Editing an antibody Fv against a bacterial tetratricopeptide repeat protein

The target is a bacterial tetratricopeptide repeat protein, with this sequence: MNLDQFQASLDGDQPPEDFASALLVLWYEAKGQWERAHQIAQSMSDPEGAILHAFLHRVEGDLSNAGYWYRRAGQAPFEGSLQQERETLLQRFL

The binder is an antibody Fv, which starts as: VH: QVQLVQSGGEVKKPGASVKVSCKASGYTRTGFTLSWVRQAPGQGLEWMGWIKFYSGKTNYEQKFQGRVTMTTDTSTGTAYMELRSLTSDDTAVYYCARYVVSDDSSSTNNLKEVWGQGTTVTVSS VL: DIQLTQSPDSLAVSLGERATINCKSSQSLDDDDDDYRIPAWYQQKPGQPPKLLIYWNDKRASGVPDRFSGSGSGTDFTLTISSLQAEDVAVYYCQQYGRKTSTFGGGTKVDIK

Structure prediction before any mutation:
């Protein structure tokens, strides 16, 4: 699956059935279903769970929680727009 | 464009309660964290607590624990802060605020904080 | 339960000169594995809500001129205005923002000398 196919999947009401947890987090966030994305990220192992968790808290504007999860992922806070971070994460997990 | 519009000023007697509203409008993908901050006349800023708009989860500053209740109504996009057992020390301007992170392609300085216009609460006999 | 102490309470600085505001926390902001406490800085002019200048210690908020910078670690944090402009006359507040709670400093009034 590539970025264009991921983007096209957002026209549906359900995520593709073969998405791993990381892609499900990104899919539900992109659909505006933040709580569902957050529940999935909480069940994931670090560092992948932590970096997705950090992104979700940045989306909601909870900067201290975002910073906590970036540190737990071993990464500096992402510098850029939410769209840029989303694309970086998609490149990592697609 | 994200905006926070607060309810109008109020005059209250000691022992009463006040409930301030904060209506969020504009683009939002998901819920957000909303903070309440007050400022007494001639004084500094005082953080009161936050609420997670979607889940309703709260955390309050210790001084307000037991006197404050923060709630949301997601169907109207409105948050509320209720302060009970008012004294003259509660005379202040009450603000709601949230961070907004840019979703466009700009690479730097992508965060701002949006503040409501403030609600003046006067507690006098 | 973190207290922030700002210094000085007020300062006067000539136009074009550097203004420096200090903020000291009662505990280190770096050392809590269960929390993540972020220094931030605000500007407030009379009759207006506060305006976020600096978040995450040293990141400028959107639209903030690059003459504003934040720095520091541990217990000691600084807001610097590299070349004071007339529109910078205001009260400045530091803040620590943790996962659970937040506190503000007492404020520093900046005037033109």
């Amino acid at each position: 699956m590539n970025l264009d196919q991921f983007q096209a999947s957002l026209d549906g009401d359900q995520p593709p059935e073969d998405f791993a947890s990381a892609l499900l987090v990104l899919w539900y966030e992109a659909k505006g279903q933040w709580e569902r994305a957050h529940q999935i990220a909480q069940s994931m192992s670090d560092p992948e769970g932590a970096i997705l968790h950090a992104f979700l808290h940045r989306v909601e504007g909870d900067l201290s929680n975002a910073g906590y999860w970036y540190r737990r992922a071993g990464q500096a806070p992402f510098e850029g727009s939410l769209q840029q971070e989303r694309e970086t994460l998609l490149q990592r997990f697609l | 464009q994200v905006q926070l519009v607060q309810s109008g000023g109020e005059v209250k007697k000691p022992g009463a309660s006040v409930k301030v509203s904060c209506k969020a409008s504009g683009y939002t993908r998901t819920g957000f964290t909303l903070s309440w901050v007050r400022q007494a006349p001639g004084q500094g800023l005082e953080w009161m607590g936050w609420i997670k708009f979607y889940s309703g989860k709260t955390n309050y500053e210790q001084k307000f624990q037991g006197r404050v209740t923060m709630t949301t109504d997601t169907s109207t996009g409105t948050a509320y802060m209720e302060l009970r057992s008012l004294t003259s020390d509660d005379t202040a301007v009450y603000y709601c605020a949230r961070y907004v992170v840019s979703d466009d392609s700009s690479s730097t300085n992508n965060l701002k904080e949006v503040w409501g216009q403030g609600t003046t609460v006067t507690v006098s006999s | 339960d973190i207290q922030l102490t700002q210094s000085p309470d007020s300062l006067a600085v000539s136009l074009g000169e550097r203004a420096t505001i200090n903020c000291k926390s009662s505990q280190s902001l770096d050392d809590d594995d269960d929390d993540y406490r972020i220094p931030a800085w605000y500007q407030q002019k009379p009759g207006q809500p506060p305006k976020l200048l600096i978040y995450w210690n040293d990141k400028r908020a959107s639209g903030v001129p690059d003459r504003f910078s934040g720095s520091g670690s541990g217990t000691d944090f600084t807001l610097t205005i590299s070349s004071l402009q007339a529109e910078d006359v205001a009260v400045y507040y530091c803040q620590q923002y943790g996962r659970k709670t937040s506190t503000f400093g007492g404020g520093t009034k900046v005037d033109i000398k």

Residues are numbered sequentially along each chain, not by an antibody scheme. The site centers on target L63, with acidic E60 and D62 just before it and a helical face from S64 to R71 just after. Target W34 and the stretch from P77 to R86 extend this surface. None of these antibodies has been made or assayed; structures and outcomes alike are computed.

1. The first edit is heavy-chain T33K in CDR-H1, where the threonine only grazes target E60 and D62. Following this edit, the Fv is predicted to bind more tightly, and it becomes the parent sequence. The lysine lies against D62 and forms a salt bridge with it, while its backbone hydrogen-bonds to that of E60. Light-chain Y97 also picks up target L63. The gain probably comes from seating CDR-H1 more closely against the acidic stretch.

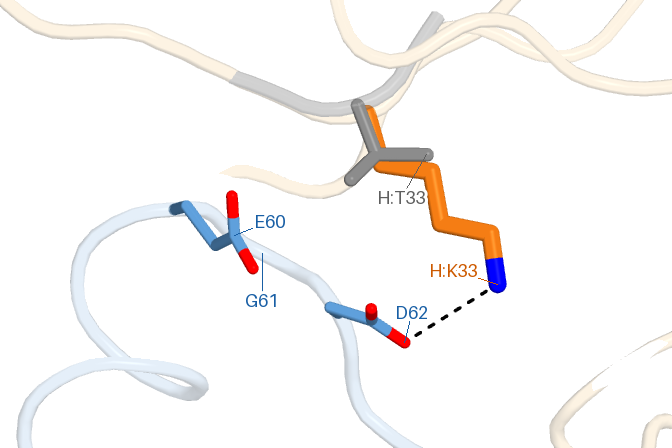
Heavy-chain T33K, with the old side chain in gray, the new one in orange and target E60, G61 and D62 in blue. Each close-up shows one of several predicted models, with close polar atoms joined by dashes; a bond that most other predictions lack is treated as absent in the text.

2. This design pairs heavy-chain K52S with light-chain Y36W. The lysine forms salt bridges with target E60 and D62, and the tyrosine rests on target S64, G67, Y68 and R71. Frankly, the mutant looks like a step backward in the prediction, so the parent stays. The serine loses both bridges and the tryptophan loses S64, although CDR-H1 gains contacts with target W34, V59 and E60. Lost charge pairing is a plausible cause, but the two edits cannot be separated.

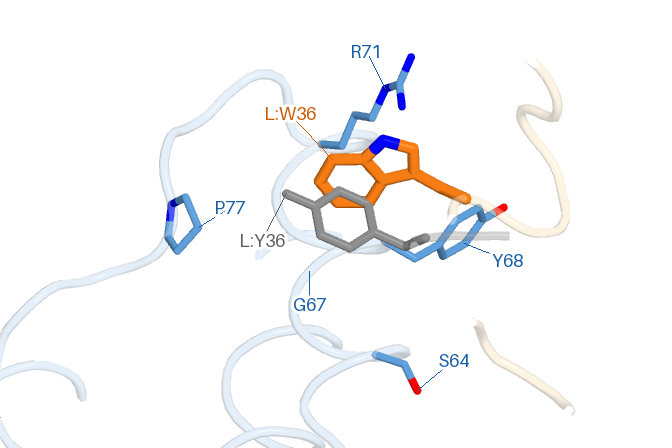
Light-chain Y36W beside target S64, G67, Y68 and R71.

3. Heavy-chain K33Y replaces the lysine that engages target D62 and the E60 backbone. Introduced into the parent, it impairs predicted binding and is dropped. The ring lies against target G61 and D62, but both the salt bridge and the backbone hydrogen bond are gone. A side chain this bulky may keep the two backbones from meeting.

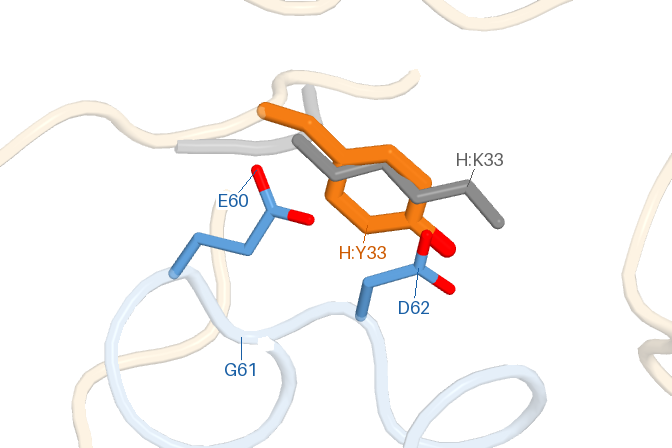
Heavy-chain K33Y with target E60, G61 and D62.

4. Next come heavy-chain G31S and L111G with light-chain R99P. The glycine brushes target E60, the leucine covers target L63, and the arginine lies along target S64, N65 and Y68, hydrogen-bonding to N65. Computed binding with these edits worsens, and the parent is unchanged. The serine hardly reaches the target, the new glycine makes no lasting contact, and the proline only skims S64 and N65. Stripping away packing at two places likely explains the loss.

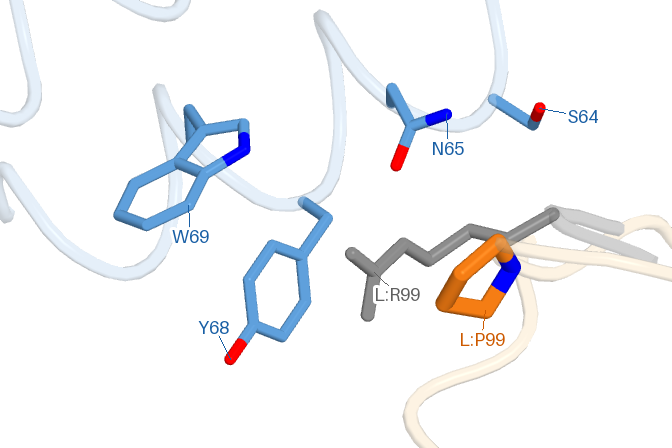
Light-chain R99P near target S64, N65 and Y68.

5. Light-chain G98E adds a side chain to a CDR-L3 glycine whose backbone hydrogen-bonds to target S64. With this edit, the Fv is expected to bind less tightly, so the glycine stays. The hydrogen bond survives, but neighboring light-chain R99 no longer rests on S64. Perhaps the loop has little room here for added bulk or charge.

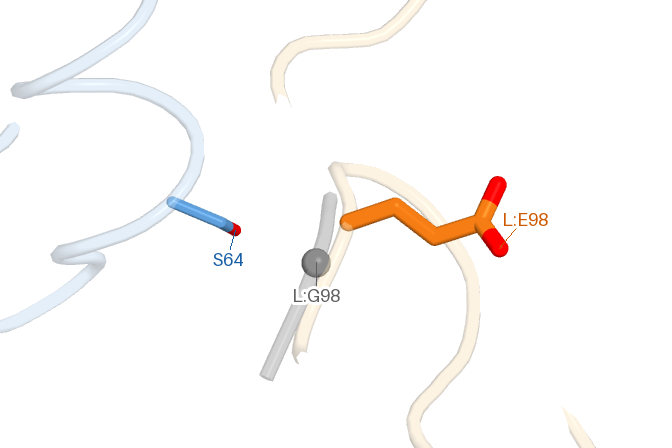
Light-chain G98E and target S64.

6. Light-chain Y97E and R99M flank that glycine. The tyrosine contacts target L63 and S64, and the arginine target S64, N65 and Y68. This mutant looks like an improvement in the model and becomes the parent sequence. Methionine keeps the arginine's packing, loses the N65 hydrogen bond and makes one from its backbone to S64, while the glutamate scarcely meets the target. A long, flexible side chain seems sufficient at light-chain 99, without the charge, though neither edit can claim the gain alone.

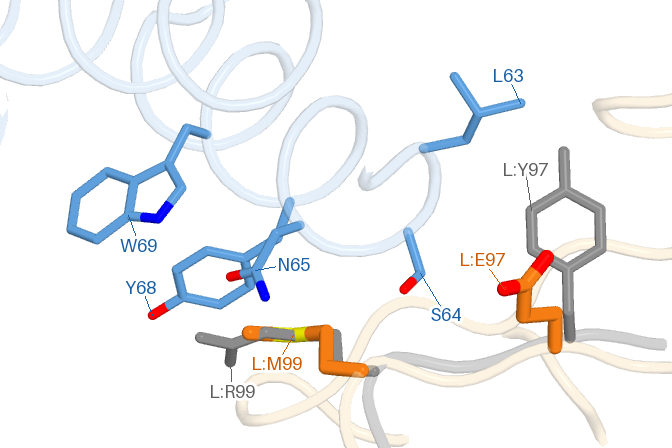
Light-chain R99M and Y97E with target L63, S64, N65 and Y68.

7. Light-chain Y36F takes the hydroxyl off the CDR-L1 ring that lies on target S64, G67, Y68 and R71. Placed in the parent, it has essentially no effect on predicted binding and is not carried forward. Phenylalanine covers the same residues, which suggests that the ring does the work, helped by the room G67 leaves on the helix surface.

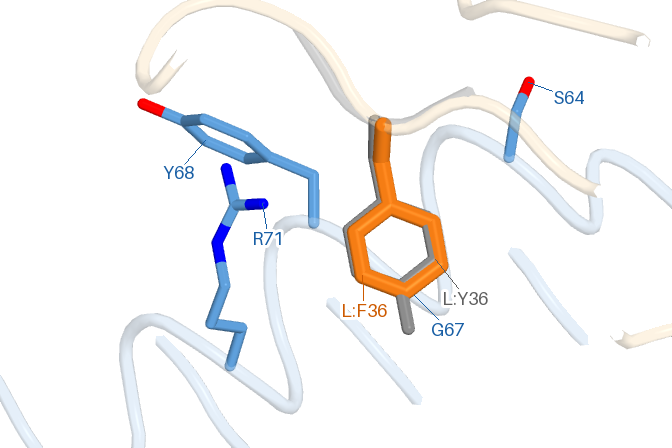
Light-chain Y36F against target S64, G67, Y68 and R71.

8. Light-chain Y55I changes a framework tyrosine that leans on target L63. Modelled binding with this edit holds, and the parent keeps its tyrosine. Isoleucine only just reaches L63, and elsewhere some hydrogen bonds are lost as new packing appears. This ring appears dispensable, perhaps because other side chains also surround L63.

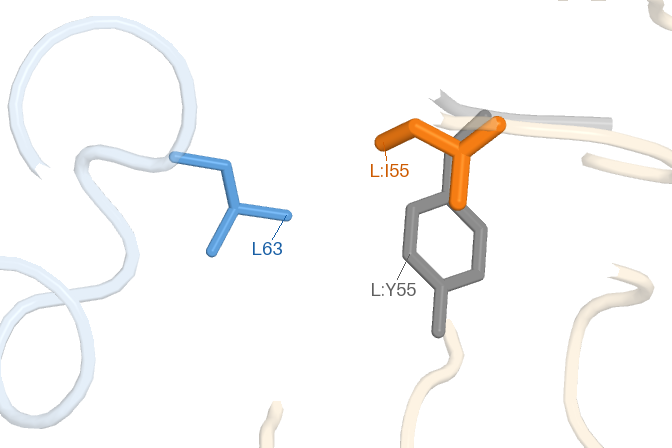
Light-chain Y55I next to target L63.

9. Heavy-chain G31A and K52R alter the glycine that grazes target E60 and the lysine that bridges to E60 and D62. After these edits, the Fv is predicted to bind about as tightly as the parent, which stays. Arginine preserves both salt bridges, so either basic residue seems to serve. Alanine reaches target W34 with no evident net benefit.

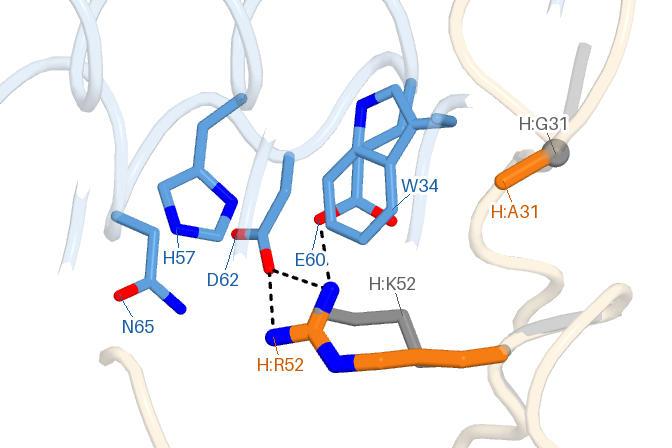
Heavy-chain K52R and G31A with target W34, E60 and D62.

10. This design combines heavy-chain G31S and N110Y with light-chain W56K. The glycine is marginal at target E60, the asparagine hydrogen-bonds to the target G80 backbone, and the tryptophan contacts target L63 and P77. The triple mutant looks like a step forward in the prediction and becomes the parent sequence. Serine meets target W34, while tyrosine lies over target E79 and G80 and hydrogen-bonds to E79. The new lysine takes over the E79 salt bridge from light-chain K59, and light-chain Y55 comes off L63. Fuller engagement of E79 may outweigh the lost packing, but no single edit is isolated.

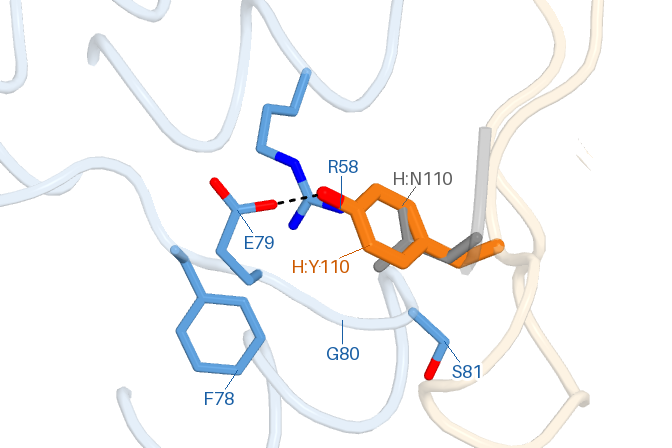
Heavy-chain N110Y beside target F78, E79, G80 and S81.

11. Heavy-chain Y99F comes with light-chain D35G. The CDR-H3 tyrosine sits on target G61 and L63, and the aspartate's backbone hydrogen-bonds to target R71. Introduced together, the edits severely impair predicted binding and are discarded. The model settles on no reliable binding mode, so contacts cannot explain the result. Glycine might loosen CDR-L1, but that is conjecture.

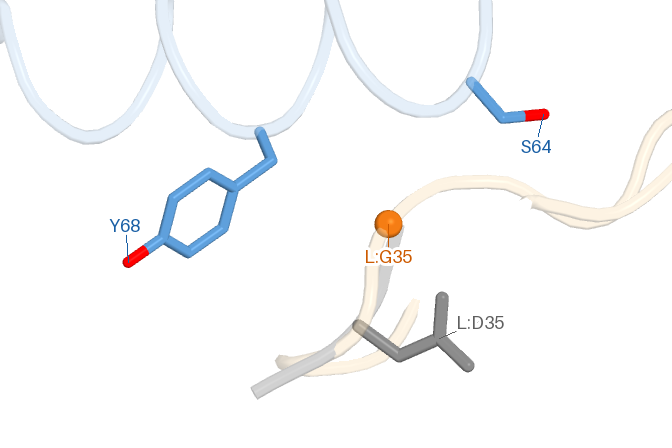
Light-chain D35G with target S64 and Y68.

12. Here heavy-chain Y99F is joined by heavy-chain S31G and light-chain M99P. The tyrosine covers target G61 and L63, the serine touches target W34, and the methionine lies along target S64, N65 and Y68. Predicted binding with this set worsens sharply, and the parent stands. Again there is no trustworthy complex to inspect. Y99F is common to both collapses but is never tried alone, and the proline is also suspect, having appeared in design 4.

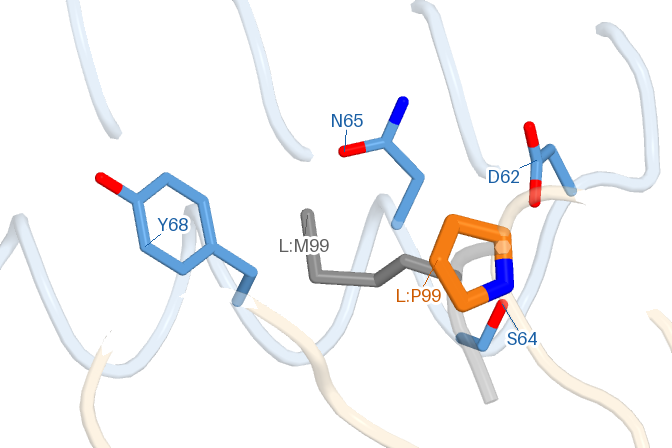
Light-chain M99P near target D62, S64, N65 and Y68.

13. Heavy-chain Y99H is combined with light-chain D33E and K59L. The tyrosine contacts target G61 and L63, the aspartate's backbone bonds to target R71, and the lysine now only brushes target E79. Following these edits, the Fv is expected to bind about as tightly as the parent, which is retained. Histidine and glutamate reproduce the old contacts and leucine remains marginal, though light-chain K56 loses its E79 salt bridge. Tyrosine itself is apparently not required at heavy-chain 99.

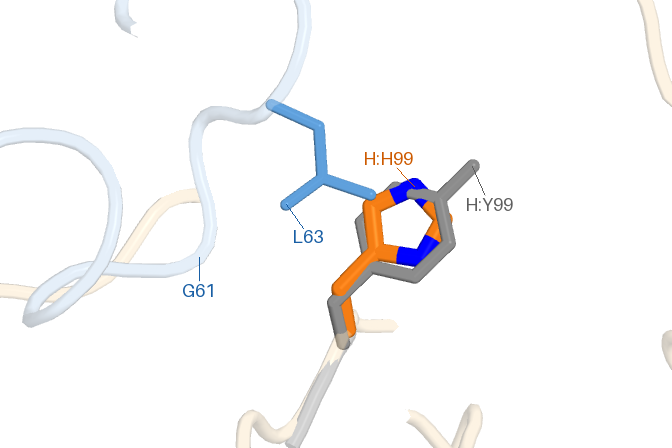
Heavy-chain Y99H against target G61 and L63.

14. Heavy-chain K33H and Y54R replace the lysine at target E60 and D62 and a CDR-H2 tyrosine resting on target E35. Honestly, this mutant looks like a wash in the model, and it is not adopted. Arginine finds no steady partner. Histidine gives up the salt bridge but keeps the D62 packing and the E60 backbone bond. Since threonine and tyrosine both lack that bond, it may matter more than the charge.

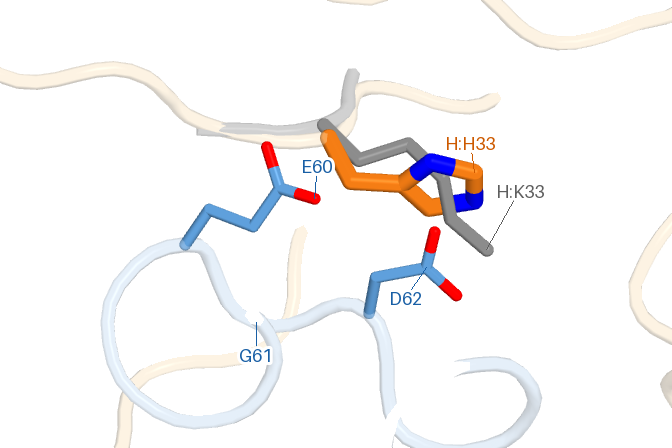
Heavy-chain K33H with target E60, G61 and D62.

15. Heavy-chain S55G and Y99L change a serine that skims target E35 and the tyrosine over target G61 and L63. Put into the parent, they leave predicted binding about the same and are not kept. Glycine has no stable contact, while leucine covers both G61 and L63. Neither ring nor hydroxyl seems essential here, which leaves the collapses involving phenylalanine unexplained.

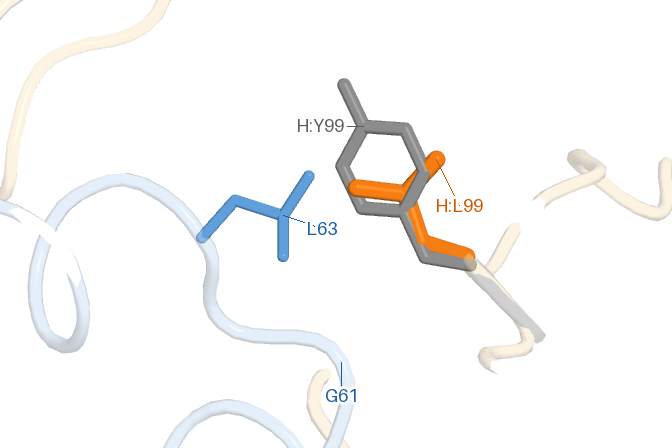
Heavy-chain Y99L beside target G61 and L63.

The best design overall is design 10, which carries heavy-chain G31S, T33K and N110Y and light-chain W56K, Y97E and R99M. It is predicted to bind far better than the starting Fv, with a confidently modelled interface.

Its sequence is: VH: QVQLVQSGGEVKKPGASVKVSCKASGYTRTSFKLSWVRQAPGQGLEWMGWIKFYSGKTNYEQKFQGRVTMTTDTSTGTAYMELRSLTSDDTAVYYCARYVVSDDSSSTNYLKEVWGQGTTVTVSS VL: DIQLTQSPDSLAVSLGERATINCKSSQSLDDDDDDYRIPAWYQQKPGQPPKLLIYKNDKRASGVPDRFSGSGSGTDFTLTISSLQAEDVAVYYCQQEGMKTSTFGGGTKVDIK

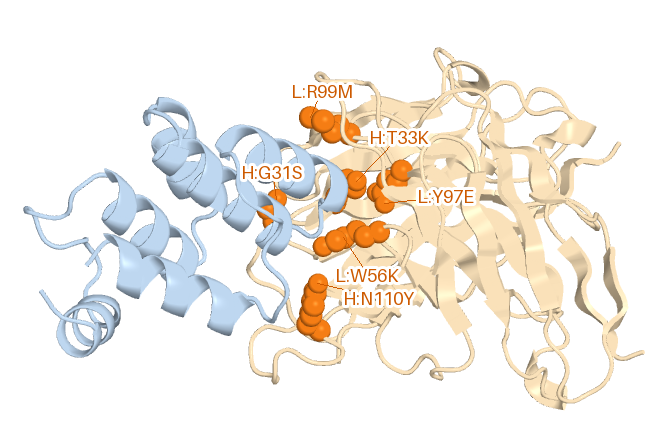
The whole final complex, with the target in pale blue, the binder in pale orange and side chains that differ from the start as orange spheres.

The predictions favor a binder that hugs target E60 and D62, with lysine or arginine at heavy-chain 52 and a residue at heavy-chain 33 that allows the E60 backbone bond, as lysine and histidine do. Target L63 is covered by heavy-chain L111, light-chain I38 and heavy-chain 99, where tyrosine, histidine and leucine all fit. Along the helix, the favored side chains are tyrosine or phenylalanine at light-chain 36, glycine at light-chain 98 and a long one such as methionine at light-chain 99, while the CDR-L1 backbone holds target R71. Heavy-chain V101 to D103 anchor target L82, Q83 and R86, and target E79 appears to suit a hydrogen-bonding ring at heavy-chain 110 together with lysine at light-chain 56.

The predictions argue directly against tyrosine at heavy-chain 33 and glutamate at light-chain 98. On the evidence of combined edits only, they also discourage heavy-chain K52S, Y99F and L111G, light-chain D35G and Y36W, and proline at light-chain 99.